The site on this DUF448 domain-containing protein from Desulfobulbus poses a mixed chemical problem: hydrophobic side chains lie among charged ones, across helices, strands and loops. A nanobody has to cover the greasy parts without burying unpaired charges.

Target sequence: MKRGHVPLRTCRGCGSRRPQKELQRLVYRQGILVESEKGMGRAVYCCRSMMCWKRLQKNKKILKRAFRLQG

Starting nanobody: QGQLVESGGGLVQPGGSLRLSCADAGSNFSDAVMAWYRQAPGKERELVARIIWDGDTNYADFVKGRFTISRDNAKSTLYLQMNSLKPEDTAMYYCARNSLPNGRIRLYWGQGTRVTVSA

Modelled complex:
Amino acid sequence: MKRGHVPLRTCRGCGSRRPQKELQRLVYRQGILVESEKGMGRAVYCCRSMMCWKRLQKNKKILKRAFRLQG
Amino acid sequence: QGQLVESGGGLVQPGGSLRLSCADAGSNFSDAVMAWYRQAPGKERELVARIIWDGDTNYADFVKGRFTISRDNAKSTLYLQMNSLKPEDTAMYYCARNSLPNGRIRLYWGQGTRVTVSA
């Protein structure tokens, strides 16, 4: 049983905690979400599903926080 | 195809109005996040307004109240109604589509339509 070495992140679409490798890493660029494979900066994580992406794009708290964190 | 084509730009006096259109030829427009951006000479491209698939909108602080973004999913067309135009609104205006084909986020741009506001 593997443990301890795979970072978990929260999908900001559905709230599930999943291994980071199973999620998309997204950053805000000029008010729109784009995929970022790596790098420094503020990111949100999201399952690779249309449902989670749509929920994320309606999450006003996450969108407002992401703008402040980039600003 | 994935082409976005803007139209409706032009020369207008301060206080005037314009309606921009963006036709999206051949994508699943109805699931996309659509947006208008602008770029004035010597400045970075900036968000003007954003609208998601169900009609919810967000506006940049500088345009809220004067501009209205809308979409017609049946015609795969995005609109920007611009009222009370000011000289500082002079810019190239770009349509953008943000969508998730096959689980990968994609961002597509149109060629732009020019808006000039001058006395």

All structures and binding effects here are computed predictions rather than experimental results. Numbering is sequential along each chain, with no antibody scheme. Each variant is built on and compared with the working design, the best so far, and swaps carry forward only where stated.

## Variant 1: L107→E

L107 in CDR3 rests against target I32. Glutamate is predicted to be tolerated. It lies against target V34 instead, while binder L47 and R50 reach target F67, possibly offsetting the lost contact.

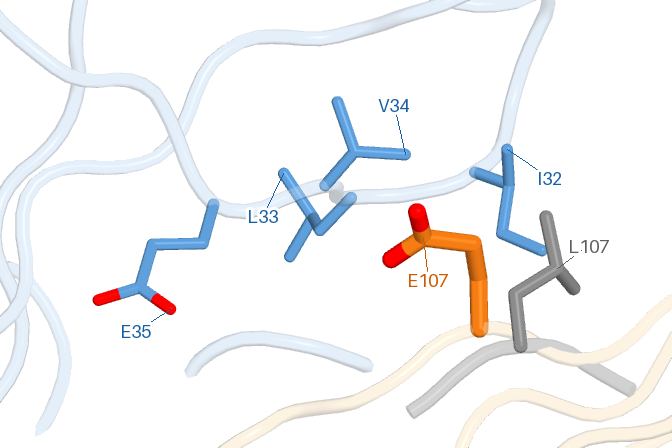
L107→E near target I32 and V34, with the old side chain gray, the new one orange and target residues blue. In every panel, a dashed line is a polar contact in that particular model; the discussion ignores those that don't recur across predictions.

## Variant 2: N98→K/R104→K

In CDR3, N98 touches target I32 and hydrogen-bonds to the target L33 backbone, while R104 forms a salt bridge with target E35. The variant is predicted to bind more weakly. No reliable pose emerges, so contacts cannot explain the loss.

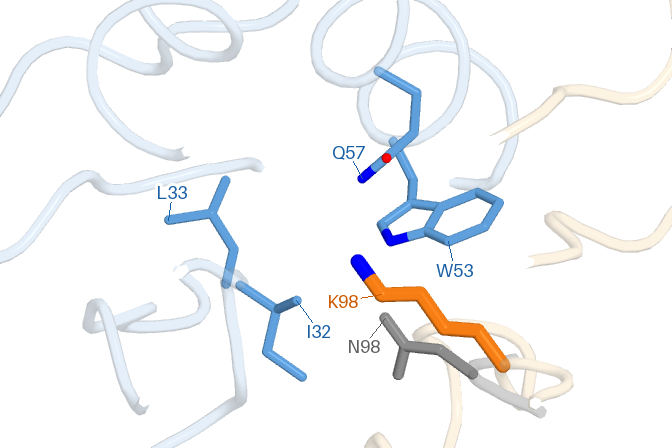
N98→K with target I32, L33, W53 and Q57.

## Variant 3: W53→Y/D56→F

In CDR2, binder W53 lies against target W53, K54, Q57 and K58, and D56 grazes that last lysine. Predicted binding is essentially unchanged. Tyrosine contacts target K54 and hydrogen-bonds to its backbone, perhaps compensating for reduced packing. Phenylalanine hardly engages.

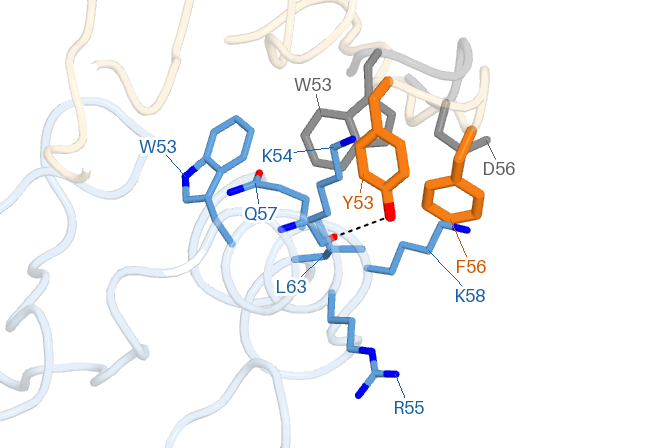
W53→Y/D56→F near target K54, Q57, K58 and L63.

## Variant 4: G103→P/I105→V

CDR3's G103 skims target Q24 and R48, and I105 sits on target L26 and W53. The pair is predicted to be tolerated. Valine keeps that packing, and backbone hydrogen bonds form to target R48 and E35. These may merely replace bonds to water.

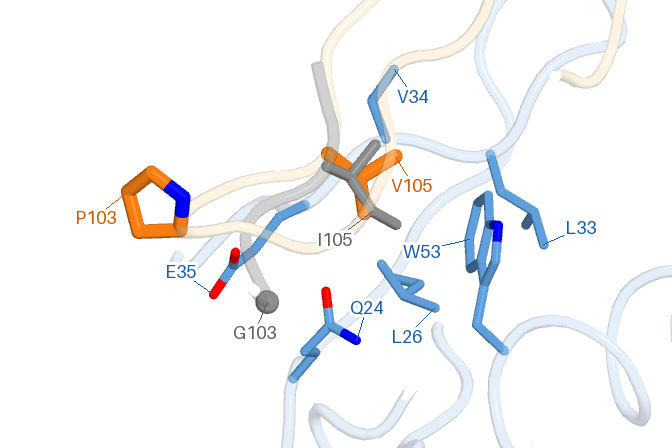
G103→P/I105→V with target Q24, L26, E35 and W53.

## Variant 5: A35→V/G103→D

A35 in CDR1 only brushes target I32, as G103 does target Q24 and R48. Modelled binding stays level. Valine packs against target I32, apparently too small a gain to matter, and aspartate finds no lasting partner.

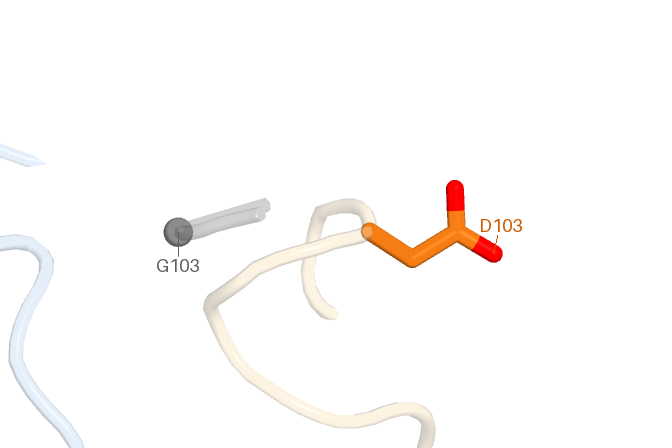
G103→D, with the old binder overlaid on the new pose and no target residue close enough to draw.

## Variant 6: D56→S/L100→W

D56 is marginal at target K58, whereas CDR3's L100 covers target S49, M50 and W53. The swaps are predicted to be neutral. Serine makes no steady contact and tryptophan covers the same residues as leucine, so extra bulk seems to add little.

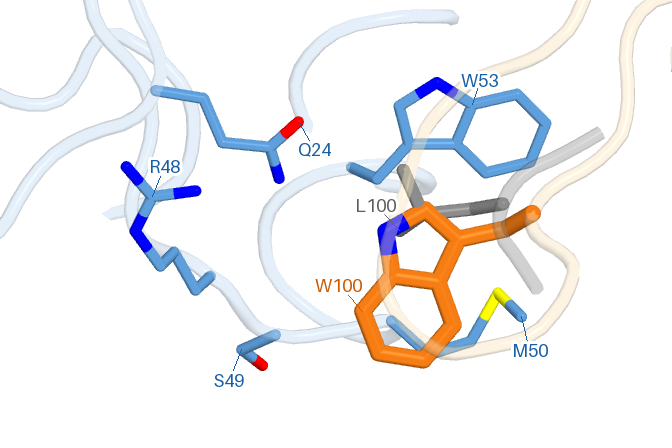
L100→W beside target S49, M50 and W53.

## Variant 7: D31→S/D56→S

D31 in CDR1 forms a salt bridge with target K54, and D56 grazes target K58. Removing both charges is predicted to be tolerated. Neither serine engages much, suggesting that this bridge contributes little here, as is common for exposed ion pairs.

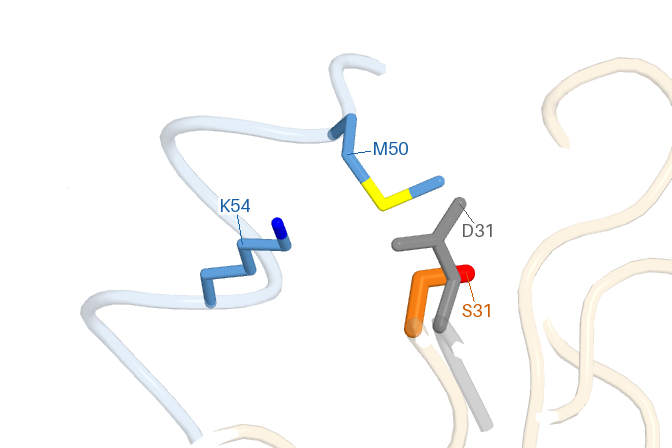
D31→S near target M50 and K54.

## Variant 8: D56→I/L107→D

D56 scarcely reaches target K58, while L107 leans on target I32. Predicted affinity holds steady. Both replacements make only glancing contact, so the leucine's packing again looks dispensable.

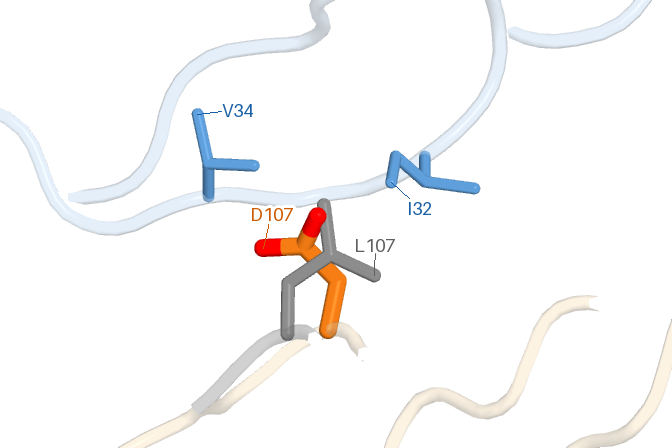
L107→D beside target I32 and V34.

## Variant 9: R50→Q/R104→K

CDR2's R50 hydrogen-bonds to the side chain and backbone of target Q57, and R104 pairs with target E35. This variant is predicted to bind about equally well. Glutamine loses those bonds, but binder I52 reaches target Q57 and lysine pairs with target E37. Tolerance of R104→K here casts suspicion on N98→K in variant 2.

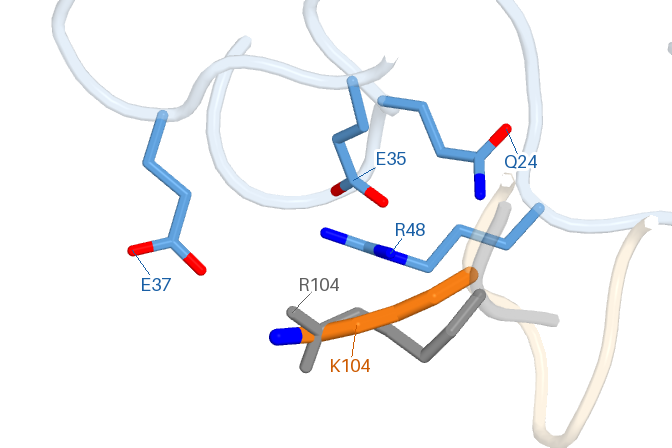
R104→K with target E35, E37 and R48.

## Variant 10: P101→V

P101 in CDR3 has no stable target contact. The swap is predicted to strengthen binding and enters the working design. Valine has no stable contact either, but binder L47 and R50 gain packing on target F67, and R50 on target L63, while binder V33 and W53 leave target W53. Removing proline's backbone constraint may let the nanobody settle differently, though similar F67 contacts bring no benefit in variant 1.

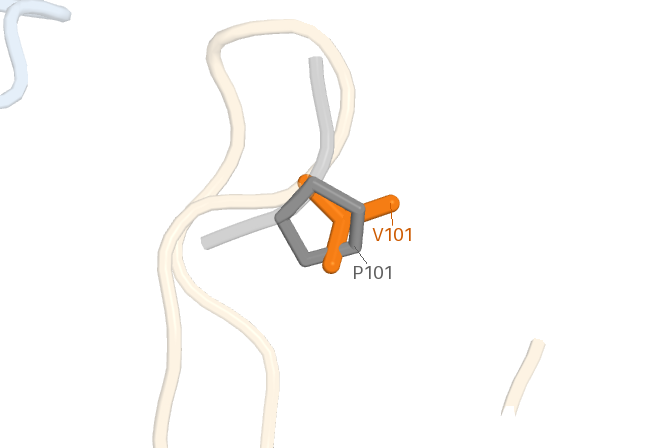
P101→V, with no target residue near enough to show.

## Variant 11: I52→P/N98→R

CDR2's I52 contacts target K58, and N98 now sits against target I32 and W53. Together the swaps are predicted to be damaging. Both positions lose their packing, although arginine bonds to the target L33 backbone, and framework Y37 releases target Q30. Proline may distort CDR2, or position 98 may reject long cationic side chains, consistent with variant 2.

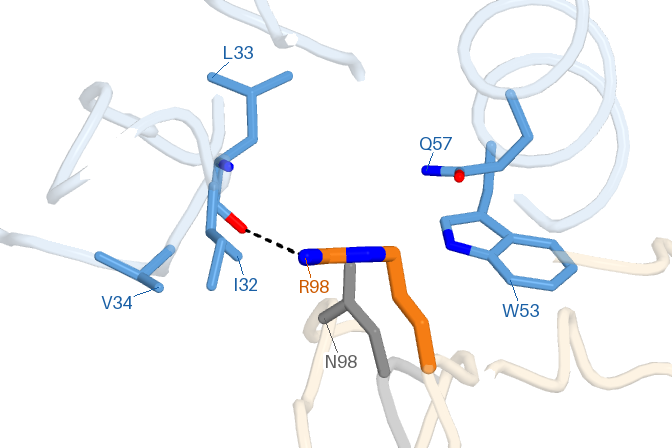
N98→R among target I32, L33 and W53.

## Variant 12: G103→A/I105→V

G103 skims target Q24 and R48. I105 touches target Q24, L26 and W53, with its backbone bonded to that glutamine. No real change in binding is predicted. The replacements preserve these contacts, suggesting that isoleucine's extra carbon is unnecessary.

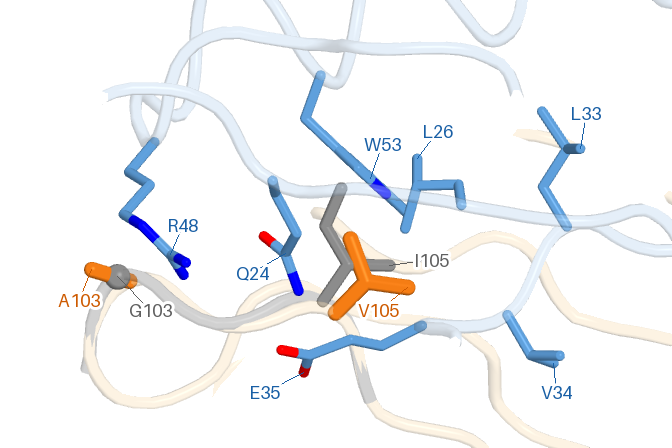
G103→A/I105→V near target Q24, L26, R48 and W53.

## Variant 13: S99→K

S99 in CDR3 lightly touches target W53. Lysine is predicted to weaken binding. It engages no better, binder D31 loses packing on target M50 and K54, and Y37 loses its bond to target Q30. The longer side chain probably disturbs how the nanobody sits.

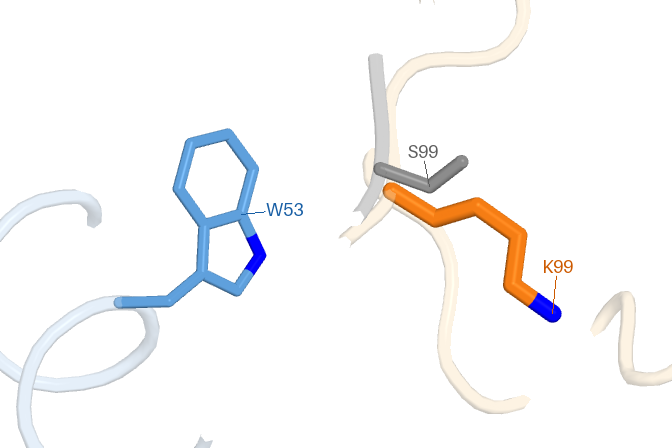
S99→K beside target W53.

## Variant 14: V33→I/N58→D

CDR1's V33 rests on target Q57, and CDR2's N58 on target F67. This variant is predicted to bind more tightly and becomes the working design. Isoleucine spans target W53 and Q57, while aspartate keeps its packing and adds a salt bridge to target K64. The binder D31 backbone gains bonds to target W53 and Q57, and R50 trades its bonds with target Q57 for one to the target L63 backbone. Better filling and charge pairing are both plausible, and their shares cannot be separated.

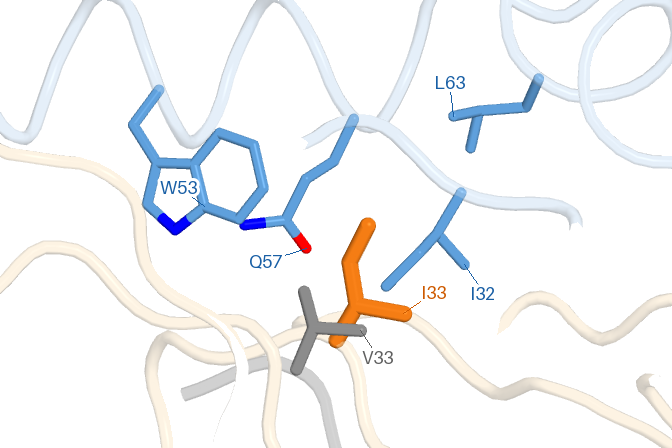
V33→I among target I32, W53, Q57 and L63.

## Variant 15: S99→F

S99 still only brushes target W53. Phenylalanine is predicted to be severely damaging. The ring reaches target M50, but binder D31 loses that contact and its backbone bonds to target W53 and Q57. As with lysine, bulk here appears to dislodge CDR1.

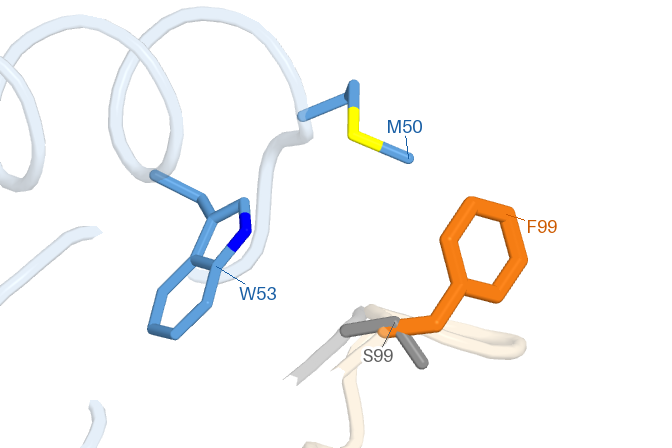
S99→F near target M50 and W53.

## Variant 16: D31→R/L100→R

D31 contacts target M50, pairs with target K54 and bonds through its backbone to target W53 and Q57. L100 covers target S49, M50 and W53. The arginines are predicted to weaken binding. R100 gains hydrogen bonds to target Q24, R48 and S49, but R31 loses the salt bridge and the bond to target W53. Added positive charge beside target R48 and K54 may outweigh the new bonds.

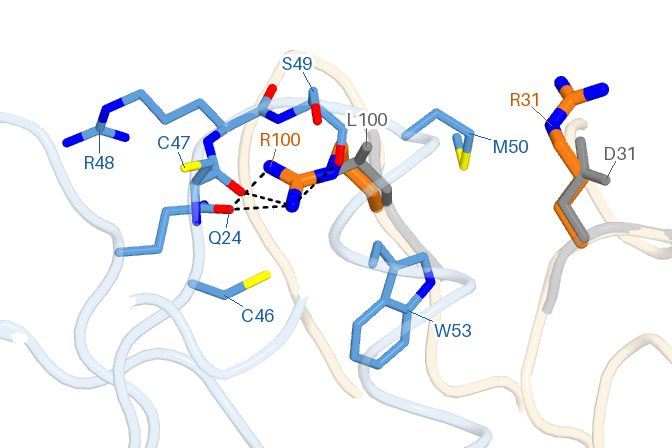
D31→R/L100→R with target Q24, R48, S49, M50 and W53.

## Variant 17: W53→Y/I105→T

Binder W53 lies along target K54, Q57 and K58, and I105 against target Q24, L26 and W53. The pair is predicted to be advantageous and is kept. Tyrosine retains the packing but loses a bond to the target K54 backbone. Threonine still touches target L26 and W53, adding a side-chain hydrogen bond to target Q24 and backbone pairing with target E35. Its hydroxyl may suit this partly polar spot, since similarly shaped valine brings no gain in earlier pairs, but neither swap is tested alone.

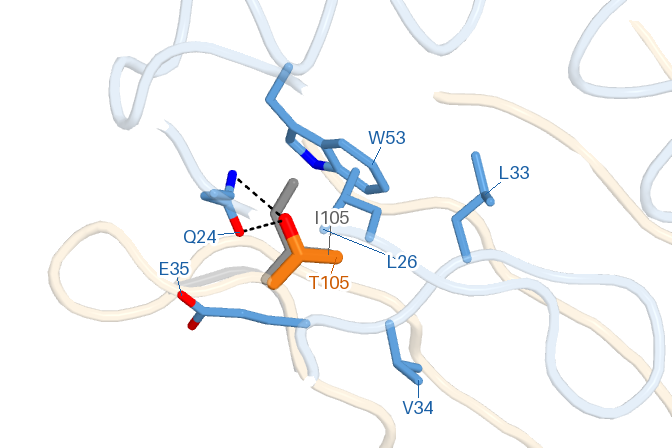
I105→T among target Q24, L26, E35 and W53.

## What the predictions favor

The best design carries V33→I/W53→Y/N58→D/P101→V/I105→T and is predicted to bind far more tightly than the start.

Final sequence: QGQLVESGGGLVQPGGSLRLSCADAGSNFSDAIMAWYRQAPGKERELVARIIYDGDTDYADFVKGRFTISRDNAKSTLYLQMNSLKPEDTAMYYCARNSLVNGRTRLYWGQGTRVTVSA

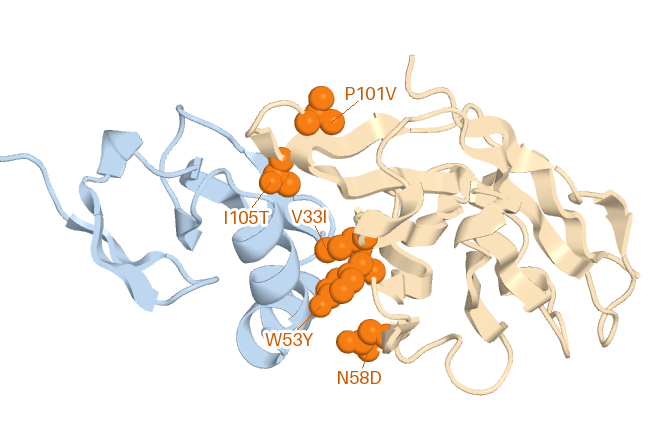
The final complex, with the target pale blue, the binder pale orange and changed side chains as orange spheres.

The predictions favor hydrophobic cover around target W53 from binder I33 and L100, with compact polar residues alongside: N98 for the target L33 backbone and T105 for target Q24. An aromatic at binder position 53 lies along the target's K54, Q57 and K58. Binder aspartates at 31, 54 and 58 meet target K54, K58 and K64 respectively, while binder L47 and R50 cover target F67. Valine is preferred to proline at 101, apparently indirectly.

Binder positions 56, 103 and 107 accept varied chemistry. The models favor keeping 99 small and, on the less certain evidence of paired swaps, avoiding long cations at 98, proline at 52, and arginines at both 31 and 100.